# Fitting a minibinder to a GyrI-like domain

A tryptophan on one of the target's helices offers a broad aromatic surface for a binder's nonpolar side chains. The target is a GyrI-like domain-containing protein from Clostridia, and the binder is a helical miniprotein of 64 residues.

Target sequence: MKTFIEELPAQPVVYMRRTGPYGEENRALMQAMKAWLHDRGLWCAGGVLYAVARDDPAVTPPKKCRYDVCYVARSELADVAVRRGTLPAGRYLVCEIAHTAAAVGQFWGQVGTAAAAVGEQLDGSRPILERYPIALVEEGRCQFCLPVFARGTGDRG

Starting binder: RRRAEDMTYEEFYELLVRDSPYFRRRIERRLEELGIEDEEEREKAREELAERLVAMFYSIILDF

Predicted starting complex, target first:
């Protein structure tokens, strides 16, 4: 597992949203976004997708849970099939892994210790981002962006 | 086709519930917020919370 710190800027996106219980039905949303991108010639090596669970299923009723599949827009994109939004800026510990069930399962099994191993603390108030740079997807890899607190924040002013 | 052997839902559940302090802490925090003191009710609620969280993270495997 390759890890590094990244300060993400605010990123304009287009996105599709499914509202309902998280699970297998979210797969259709990703496939819809991929199809939309292919149809428009946007599935290219410079493209980046994110998947974001917007809500915490421990506190949000399943029927109200929002799942977003986002594509980073570098130019104006307008279409009835997508909404416009912004992924907010933030500090993240990025973990790059093989995009396989085994690697993803192992990542989630060690996510709390992964941050501690590099002296970072997970910020549980922000969602973990799934990041899919298309170039990495073509190589069978994916990334998780773990929200972390700002490092070295002194209270002494 | 996936590039590596798939992990079953049950294997994924075991990995998260047993081996992840992150999941255990999220579940315990929620149980405290709910105020469940009865041990049998607390264990049932724990199992339900674990299933909701695991389903969210298992869906990530299905994205590609």
């Amino acid at each position: 597992m390759k890890t590094f710190i990244e300060e993400l800027p605010a990123q304009p996106v287009v996105y599709m949203r499914r509202t309902g219980p998280y699970g297998e039905e979210n797969r259709a949303l990703m496939q819809a976004m991929k199809a939309w991108l292919h149809d428009r010639g946007l599935w290219c090596a410079g493209g980046v997708l994110y998947a974001v669970a917007r809500d915490d299923p421990a506190v949000t009723p399943p029927k109200k849970c929002r799942y977003d599949v986002c594509y980073v827009a570098r130019s104006e994109l307008a279409d009835v099939a997508v909404r416009r939004g912004t992924l907010p800026a933030g500090r993240y510990l990025v973990c790059e892994i093989a995009h396989t069930a085994a690697a993803v399962g192992q990542f989630w099994g060690q996510v709390g210790t992964a941050a501690a191993a590099v002296g970072e603390q997970l910020d549980g108030s922000r969602p973990i981002l799934e990041r899919y740079p298309i170039a990495l997807v073509e190589e069978g890899r994916c990334q998780f962006c773990l929200p972390v607190f700002a490092r070295g924040t002194g209270d002494r002013g | 086709r996936r590039r590596a052997e798939d992990m079953t839902y049950e294997e994924f559940y075991e990995l998260l519930v047993r081996d992840s302090p992150y999941f255990r802490r999220r579940i315990e925090r929620r149980l405290e917020e709910l105020g469940i003191e009865d041990e049998e009710e607390r264990e049932k609620a724990r199992e339900e919370l674990a299933e909701r969280l695991v389903a969210m993270f298992y869906s990530i495997i299905l994205d590609f």

The structures and effects on binding are a prediction model's guesses, presumably sensible but never measured.

That tryptophan, Trp108, starts out against the binder's Phe12, Leu16, Phe57 and Ile60. The binder's third helix runs from the target loop around Pro57 toward the strand carrying Glu130 and Tyr132. Changes always refer to the binder, and each mutant is built from and compared with the best design so far.

## The first helix and the chain ends

D6S with L16E is predicted to bind about as well as the start. Binder position 6 lets go of target Ala101, and the new glutamate in the first helix lies against target Gly105, where leucine reached Trp108. That leucine contact appears dispensable.

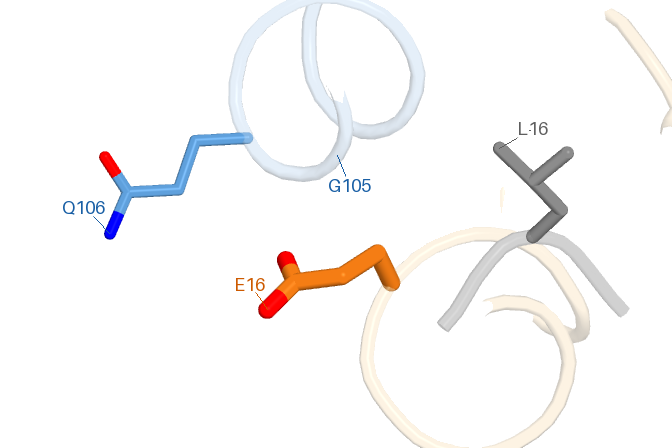
L16E near target Gly105 and Gln106, with the old binder laid onto the new pose, the old side chain gray, the new one orange and target residues blue. Only one of the repeated predictions is pictured each time, with dashes for its possible hydrogen bonds; the description keeps to bonds found in a majority of the models.

R3Y, R52V and F64V together leave predicted binding essentially unchanged. Binder Val52 still touches target Pro57. At the C-terminus, the smaller Val64 keeps target Met30, His99, Tyr132 and Val137 but no longer reaches Lys34 or Trp43.

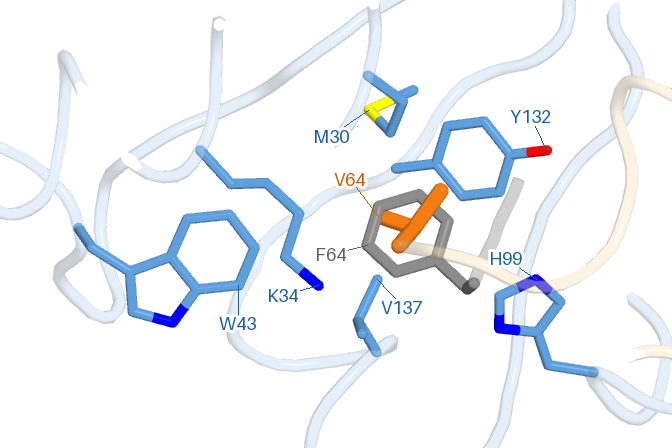
F64V among target Met30, Lys34, Trp43, His99, Tyr132 and Val137.

The calculation is indifferent to R2E with L16H. The pair removes a positive charge near target Arg27, but binder Glu2 finds no lasting partner. His16, like the earlier glutamate, trades target Trp108 for Gly105.

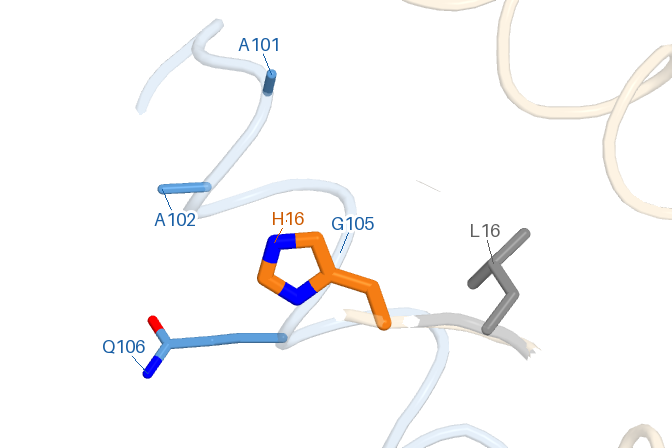
L16H near target Gly105 and Gln106, with the old binder laid onto the new pose.

## Along the helical face

S59H with I60Y is predicted neither to improve nor to impair binding. In the binder's third helix, position 59 moves from target Gly23 to Glu24. Tyr60 keeps target Glu130 and gains Tyr67 while losing Trp108 and Phe144, so gains may offset losses.

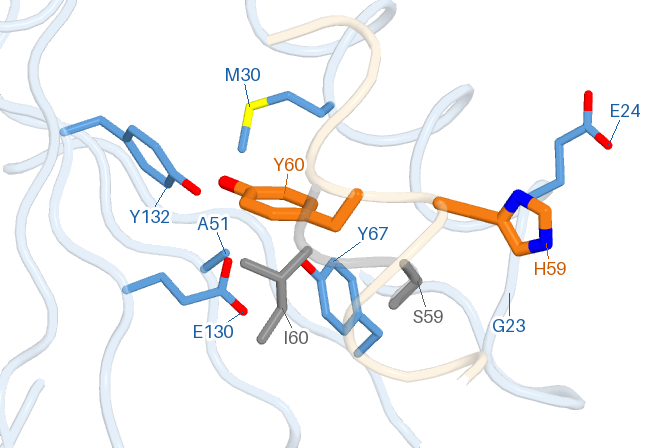
S59H and I60Y with target Gly23, Glu24, Tyr67 and Glu130.

Combining M7W and F12W makes little difference to predicted binding. Binder Trp7 has no stable hold on the target, and Trp12 rests on target Ala101 and Gly105, giving up Trp108. The larger rings seem to find little extra to cover.

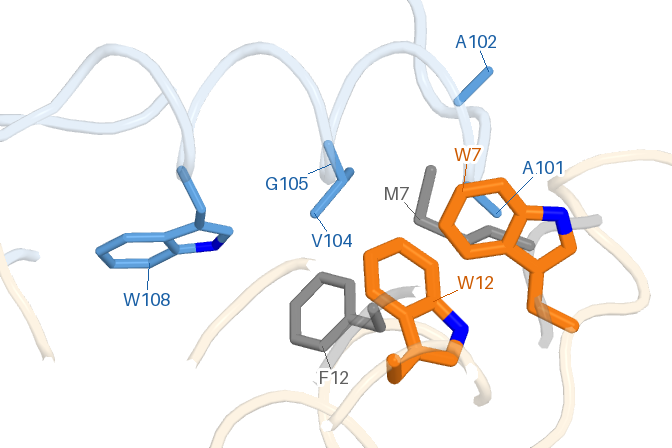
M7W and F12W beside target Ala101, Gly105 and Trp108.

R2Y with R26K also comes out about level in the calculation. Lysine preserves the salt bridge from the binder's second helix to target Asp56, as expected when the positive charge is kept. Binder Tyr2 makes no persistent contact.

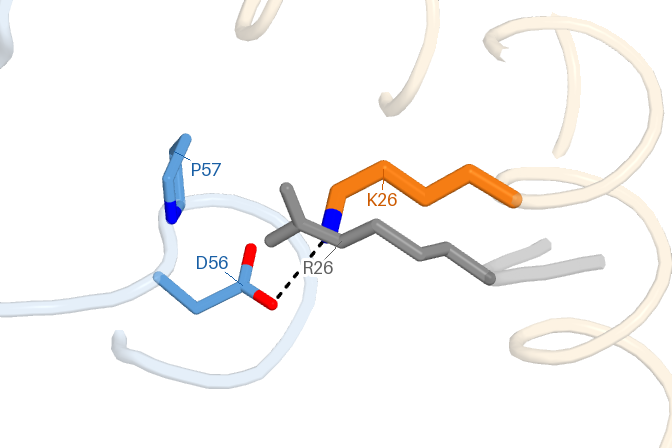
R26K beside target Asp56 and Pro57.

## The third helix and its tip

The mutant carrying A4G and F64Q is predicted to bind much like the start. Binder position 4 only brushed target Thr100 to begin with. Gln64 retains just target His99 from the phenylalanine's broad patch, suggesting that this packing is not essential.

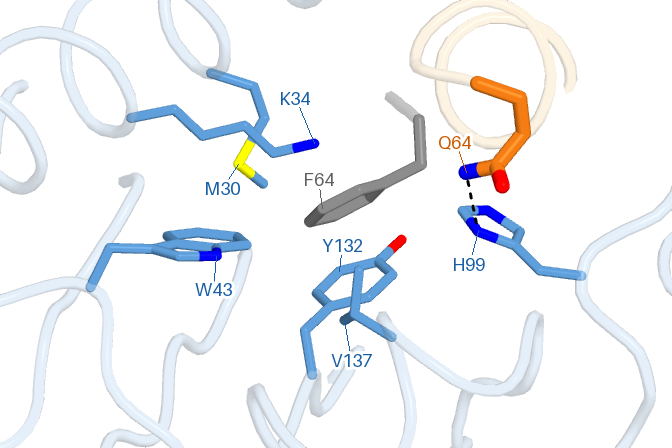
F64Q with target Met30, Trp43, His99 and Tyr132.

M56A, I60P and F64I are together neither favored nor disfavored by the calculation. Binder Ala56 loses target Ala53 and Pro57, Pro60 loses Trp108, Glu130 and Phe144, and Ile64 stays around Met30. Proline also tends to disrupt helices, and the contacts do not explain this tolerance.

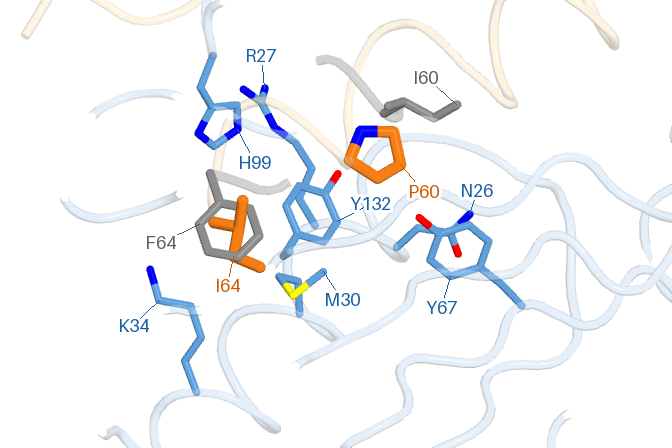
I60P and F64I with target Arg27, Met30, Lys34, His99 and Tyr132.

With A4L, F23Y and S59G, predicted binding stays about the same. Binder Tyr23 settles against target Trp108, Gly59 gives up target Gly23, and Leu4 finds no steady partner.

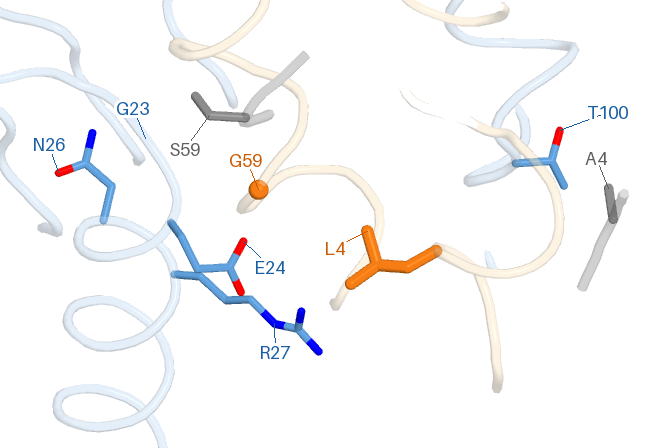
S59G and A4L with target Gly23, Glu24, Arg27 and Thr100.

R2W, L62E and F64W have no clear net effect on predicted binding. Binder Trp64 meets the same target residues as phenylalanine, Glu62 loses the leucine's contact with target Arg27, and Trp2 merely grazes Ala101. The start remains the best design so far.

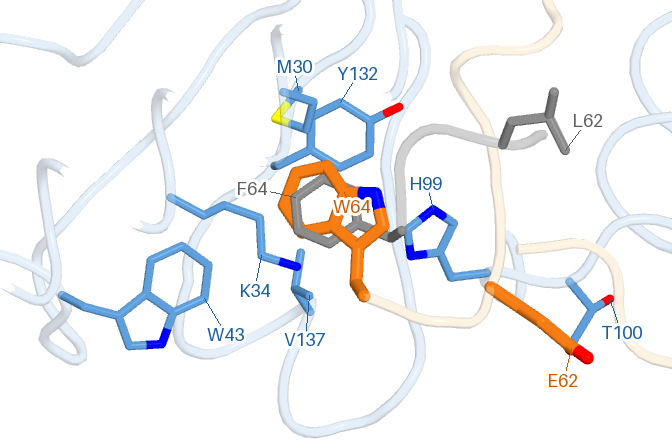
L62E and F64W with target Met30, Trp43, His99 and Tyr132.

E33I with S59L is predicted to bind far better. Where serine touched only target Gly23, binder Leu59 also reaches target Tyr22, Asn26 and Tyr67. The binder's N-terminus gains backbone hydrogen bonds to target His99 and Ala101. Leucine suits both a helix and aromatic neighbors, and position 33 has no steady contact before or after, so S59L is the likelier cause, though it is not tested alone. Both changes are carried forward.

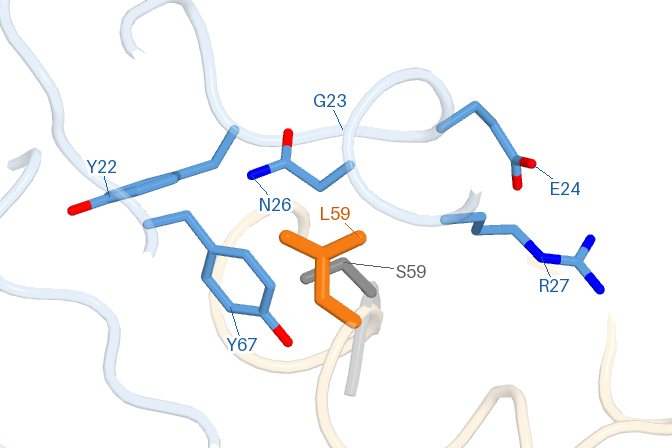
S59L among target Tyr22, Gly23, Asn26 and Tyr67.

Adding I27V, D63N and F64Q is predicted to improve binding greatly. The binder shifts its pose. Its Asp63 formed a salt bridge with target Arg27, whereas Asn63 lies against Met30 and hydrogen-bonds to Tyr67, Glu130 and Tyr132. A neutral amide can donate a hydrogen bond to a glutamate that would repel aspartate, which may explain the gain.

Binder Gln64 now bonds to the backbone of target His99, the N-terminal backbone bonds are lost, and Val27 stays off the interface. F64Q was part of a neutral mutant earlier, so any benefit from it may depend on its neighbors. All three changes join the best design so far.

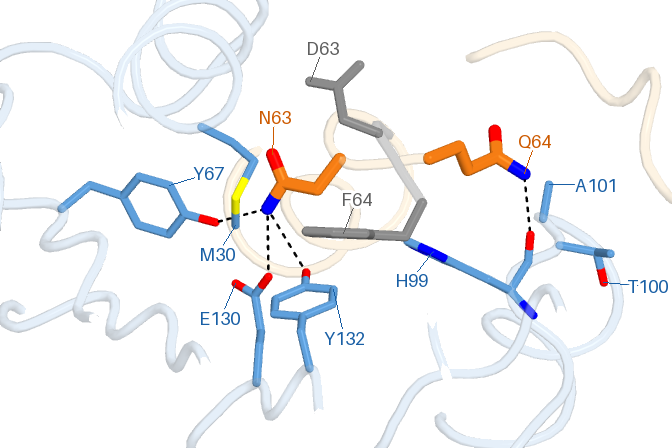
D63N and F64Q with target Met30, Tyr67, His99, Glu130 and Tyr132.

I60Y with Q64S is disfavored by the calculation. Binder Ile60 sat among target Val104, Glu130, Tyr132, Cys142 and Phe144. Tyrosine reaches Trp108 and the backbone of Ile128 but leaves Val104, Tyr132 and Cys142. The shorter Ser64 loses the bond to target His99, so either change could be responsible.

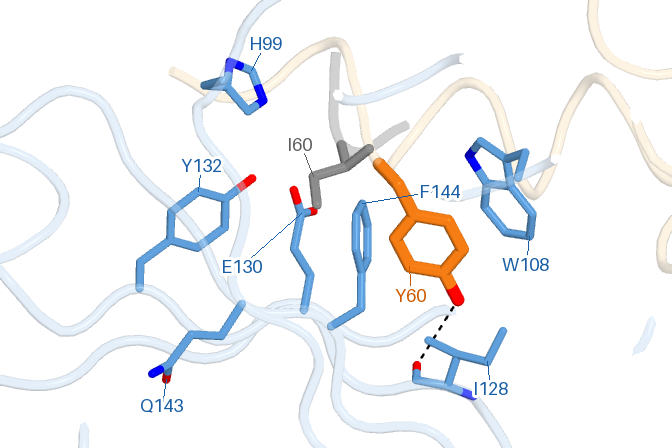
I60Y with target Trp108, Ile128, Glu130, Tyr132 and Phe144.

R52Y with N63Y is predicted to bind far worse. Binder Tyr52 keeps target Pro57 and Pro62 and adds a bond to the backbone of target Tyr22. Tyr63, however, abandons the asparagine's hydrogen bonds and lies against target Glu24 and Arg27. Its ring is probably too large for the polar site.

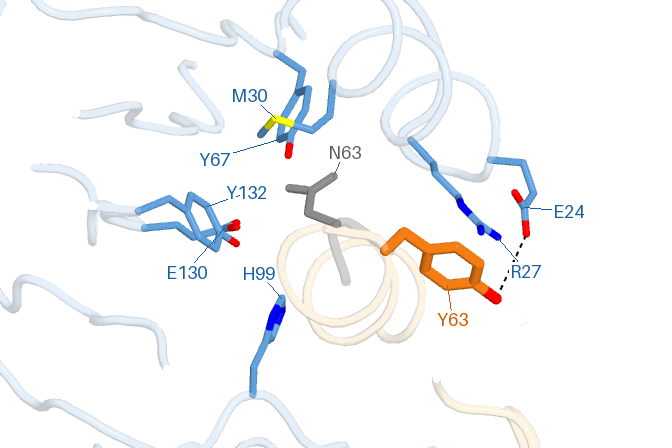
N63Y with target Glu24, Arg27, Tyr67, Glu130 and Tyr132.

I61W and Q64I together are strongly disfavored by the calculation. The pose shifts, and binder Trp61 meets target Arg27 instead of Ala101 and Val104, a patch that may suit a smaller side chain. Ile64 has no amide to bond with target His99.

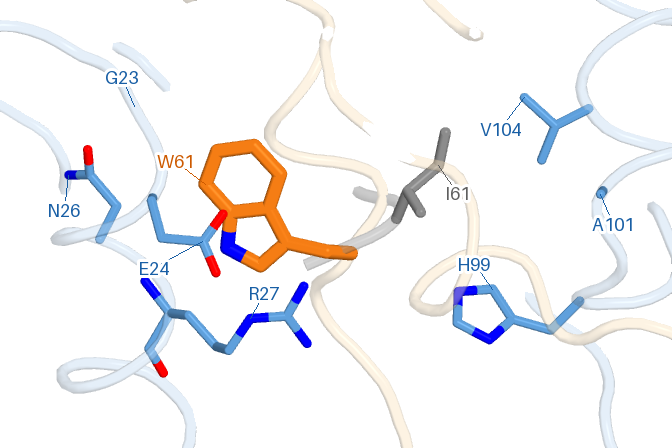
I61W with target Arg27, Ala101 and Val104.

## The flanking contacts and the polar site

L49D with Q64S is predicted to impair binding severely. Binder Leu49 rested on target Ala58, a small nonpolar residue that the charged aspartate hardly reaches. In a shifted pose, Ser64 touches target His99 without the glutamine's hydrogen bond. Their separate costs are unknown.

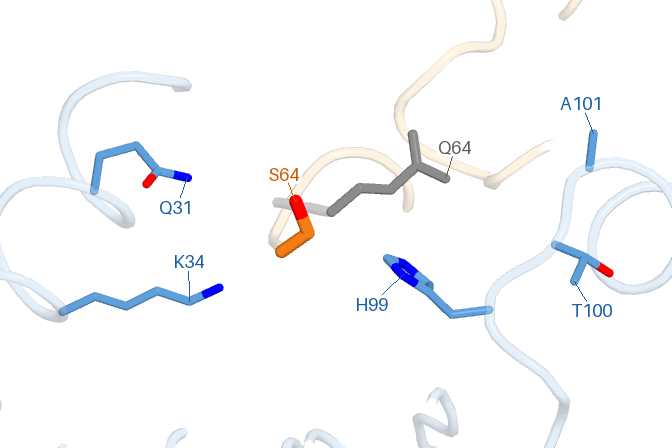
Q64S near target Gln31, Lys34 and His99.

The mutant with F12R, Y22E and F57Y is predicted to bind much worse. Binder Arg12 loses target Val104 and Gly105, and Glu22 loses Trp108, Val111 and Leu122. Tyr57 preserves the contacts with target Trp108, so the likelier problem is replacing aromatic rings with charges over a nonpolar surface.

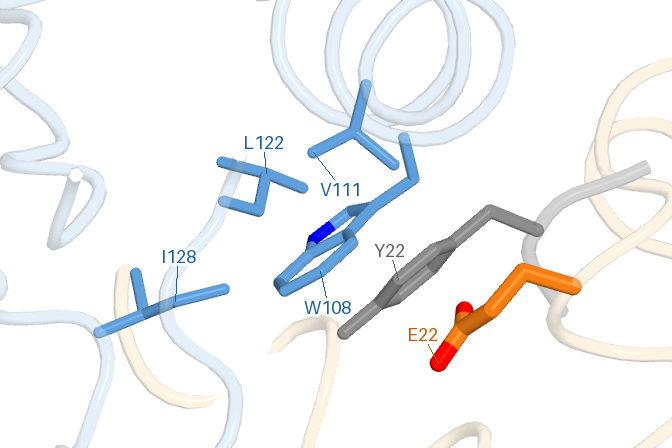
Y22E with target Trp108, Val111, Leu122 and Ile128.

For S20P with A55Q, the prediction is worse binding. Proline lacks the hydroxyl through which binder Ser20 can bond to the backbone of target Trp108. The longer Gln55 touches target Gly23 in place of target Tyr22. Both losses may contribute.

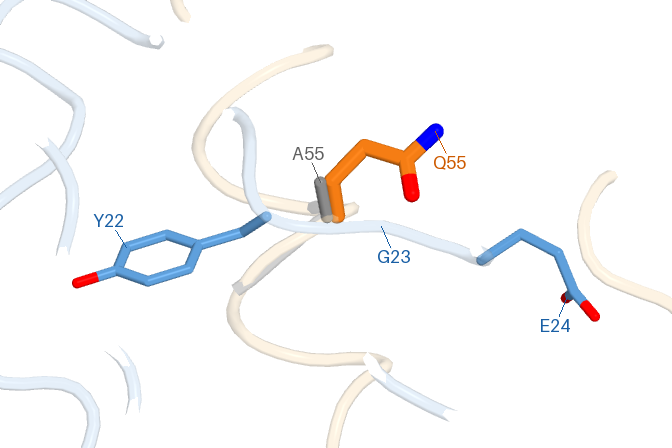
A55Q beside target Tyr22, Gly23 and Glu24.

L49V with N63F is heavily disfavored by the calculation. Binder Val49 only skims target Ala58. Phe63 lies against target Met30, Lys34, Tyr132 and Val137, but its ring cannot make the asparagine's hydrogen bonds. As with tyrosine, packing seems a poor substitute for them.

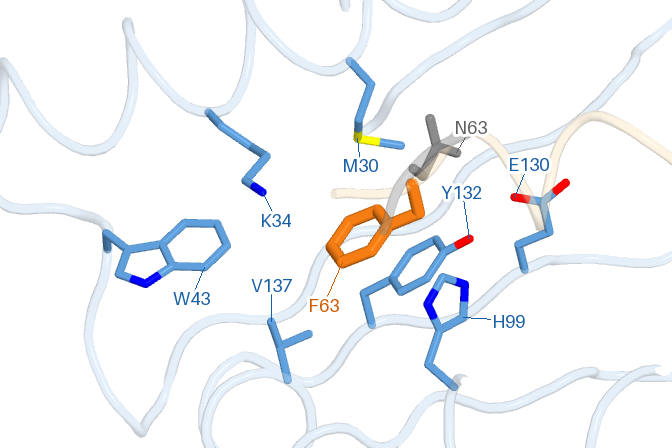
N63F among target Met30, Lys34, Glu130, Tyr132 and Val137.

## The whole interface

The best design overall carries I27V, E33I, S59L, D63N and F64Q, and is predicted to bind far better than the start, with a confidently modelled interface.

Final binder: RRRAEDMTYEEFYELLVRDSPYFRRRVERRLEILGIEDEEEREKAREELAERLVAMFYLIILNQ

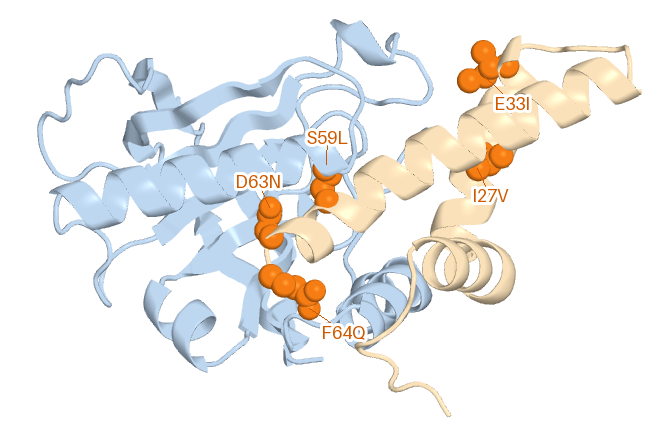
The final complex, with the target pale blue, the binder pale orange and side chains that differ from the start as orange spheres.

The predictions favor a binder anchored by the end of its third helix, although the changes come in groups and each position's role is inferred. Position 59 suits a leucine against target Tyr22 and Tyr67, and positions 60 and 61 suit isoleucines around target Val104. Position 63 suits a small neutral amide that bonds to target Tyr67, Glu130 and Tyr132, alongside a glutamine at 64 reaching the backbone of target His99.

Around this anchor, the predictions favor keeping aromatic rings at binder positions 12 and 22, serine at 20 for the backbone of target Trp108, leucine at 49 against target Ala58, and a small residue at 55. They argue against charges at binder positions 12, 22 and 49 and, once the polar site is engaged, against bulky rings at 60, 61 and especially 63.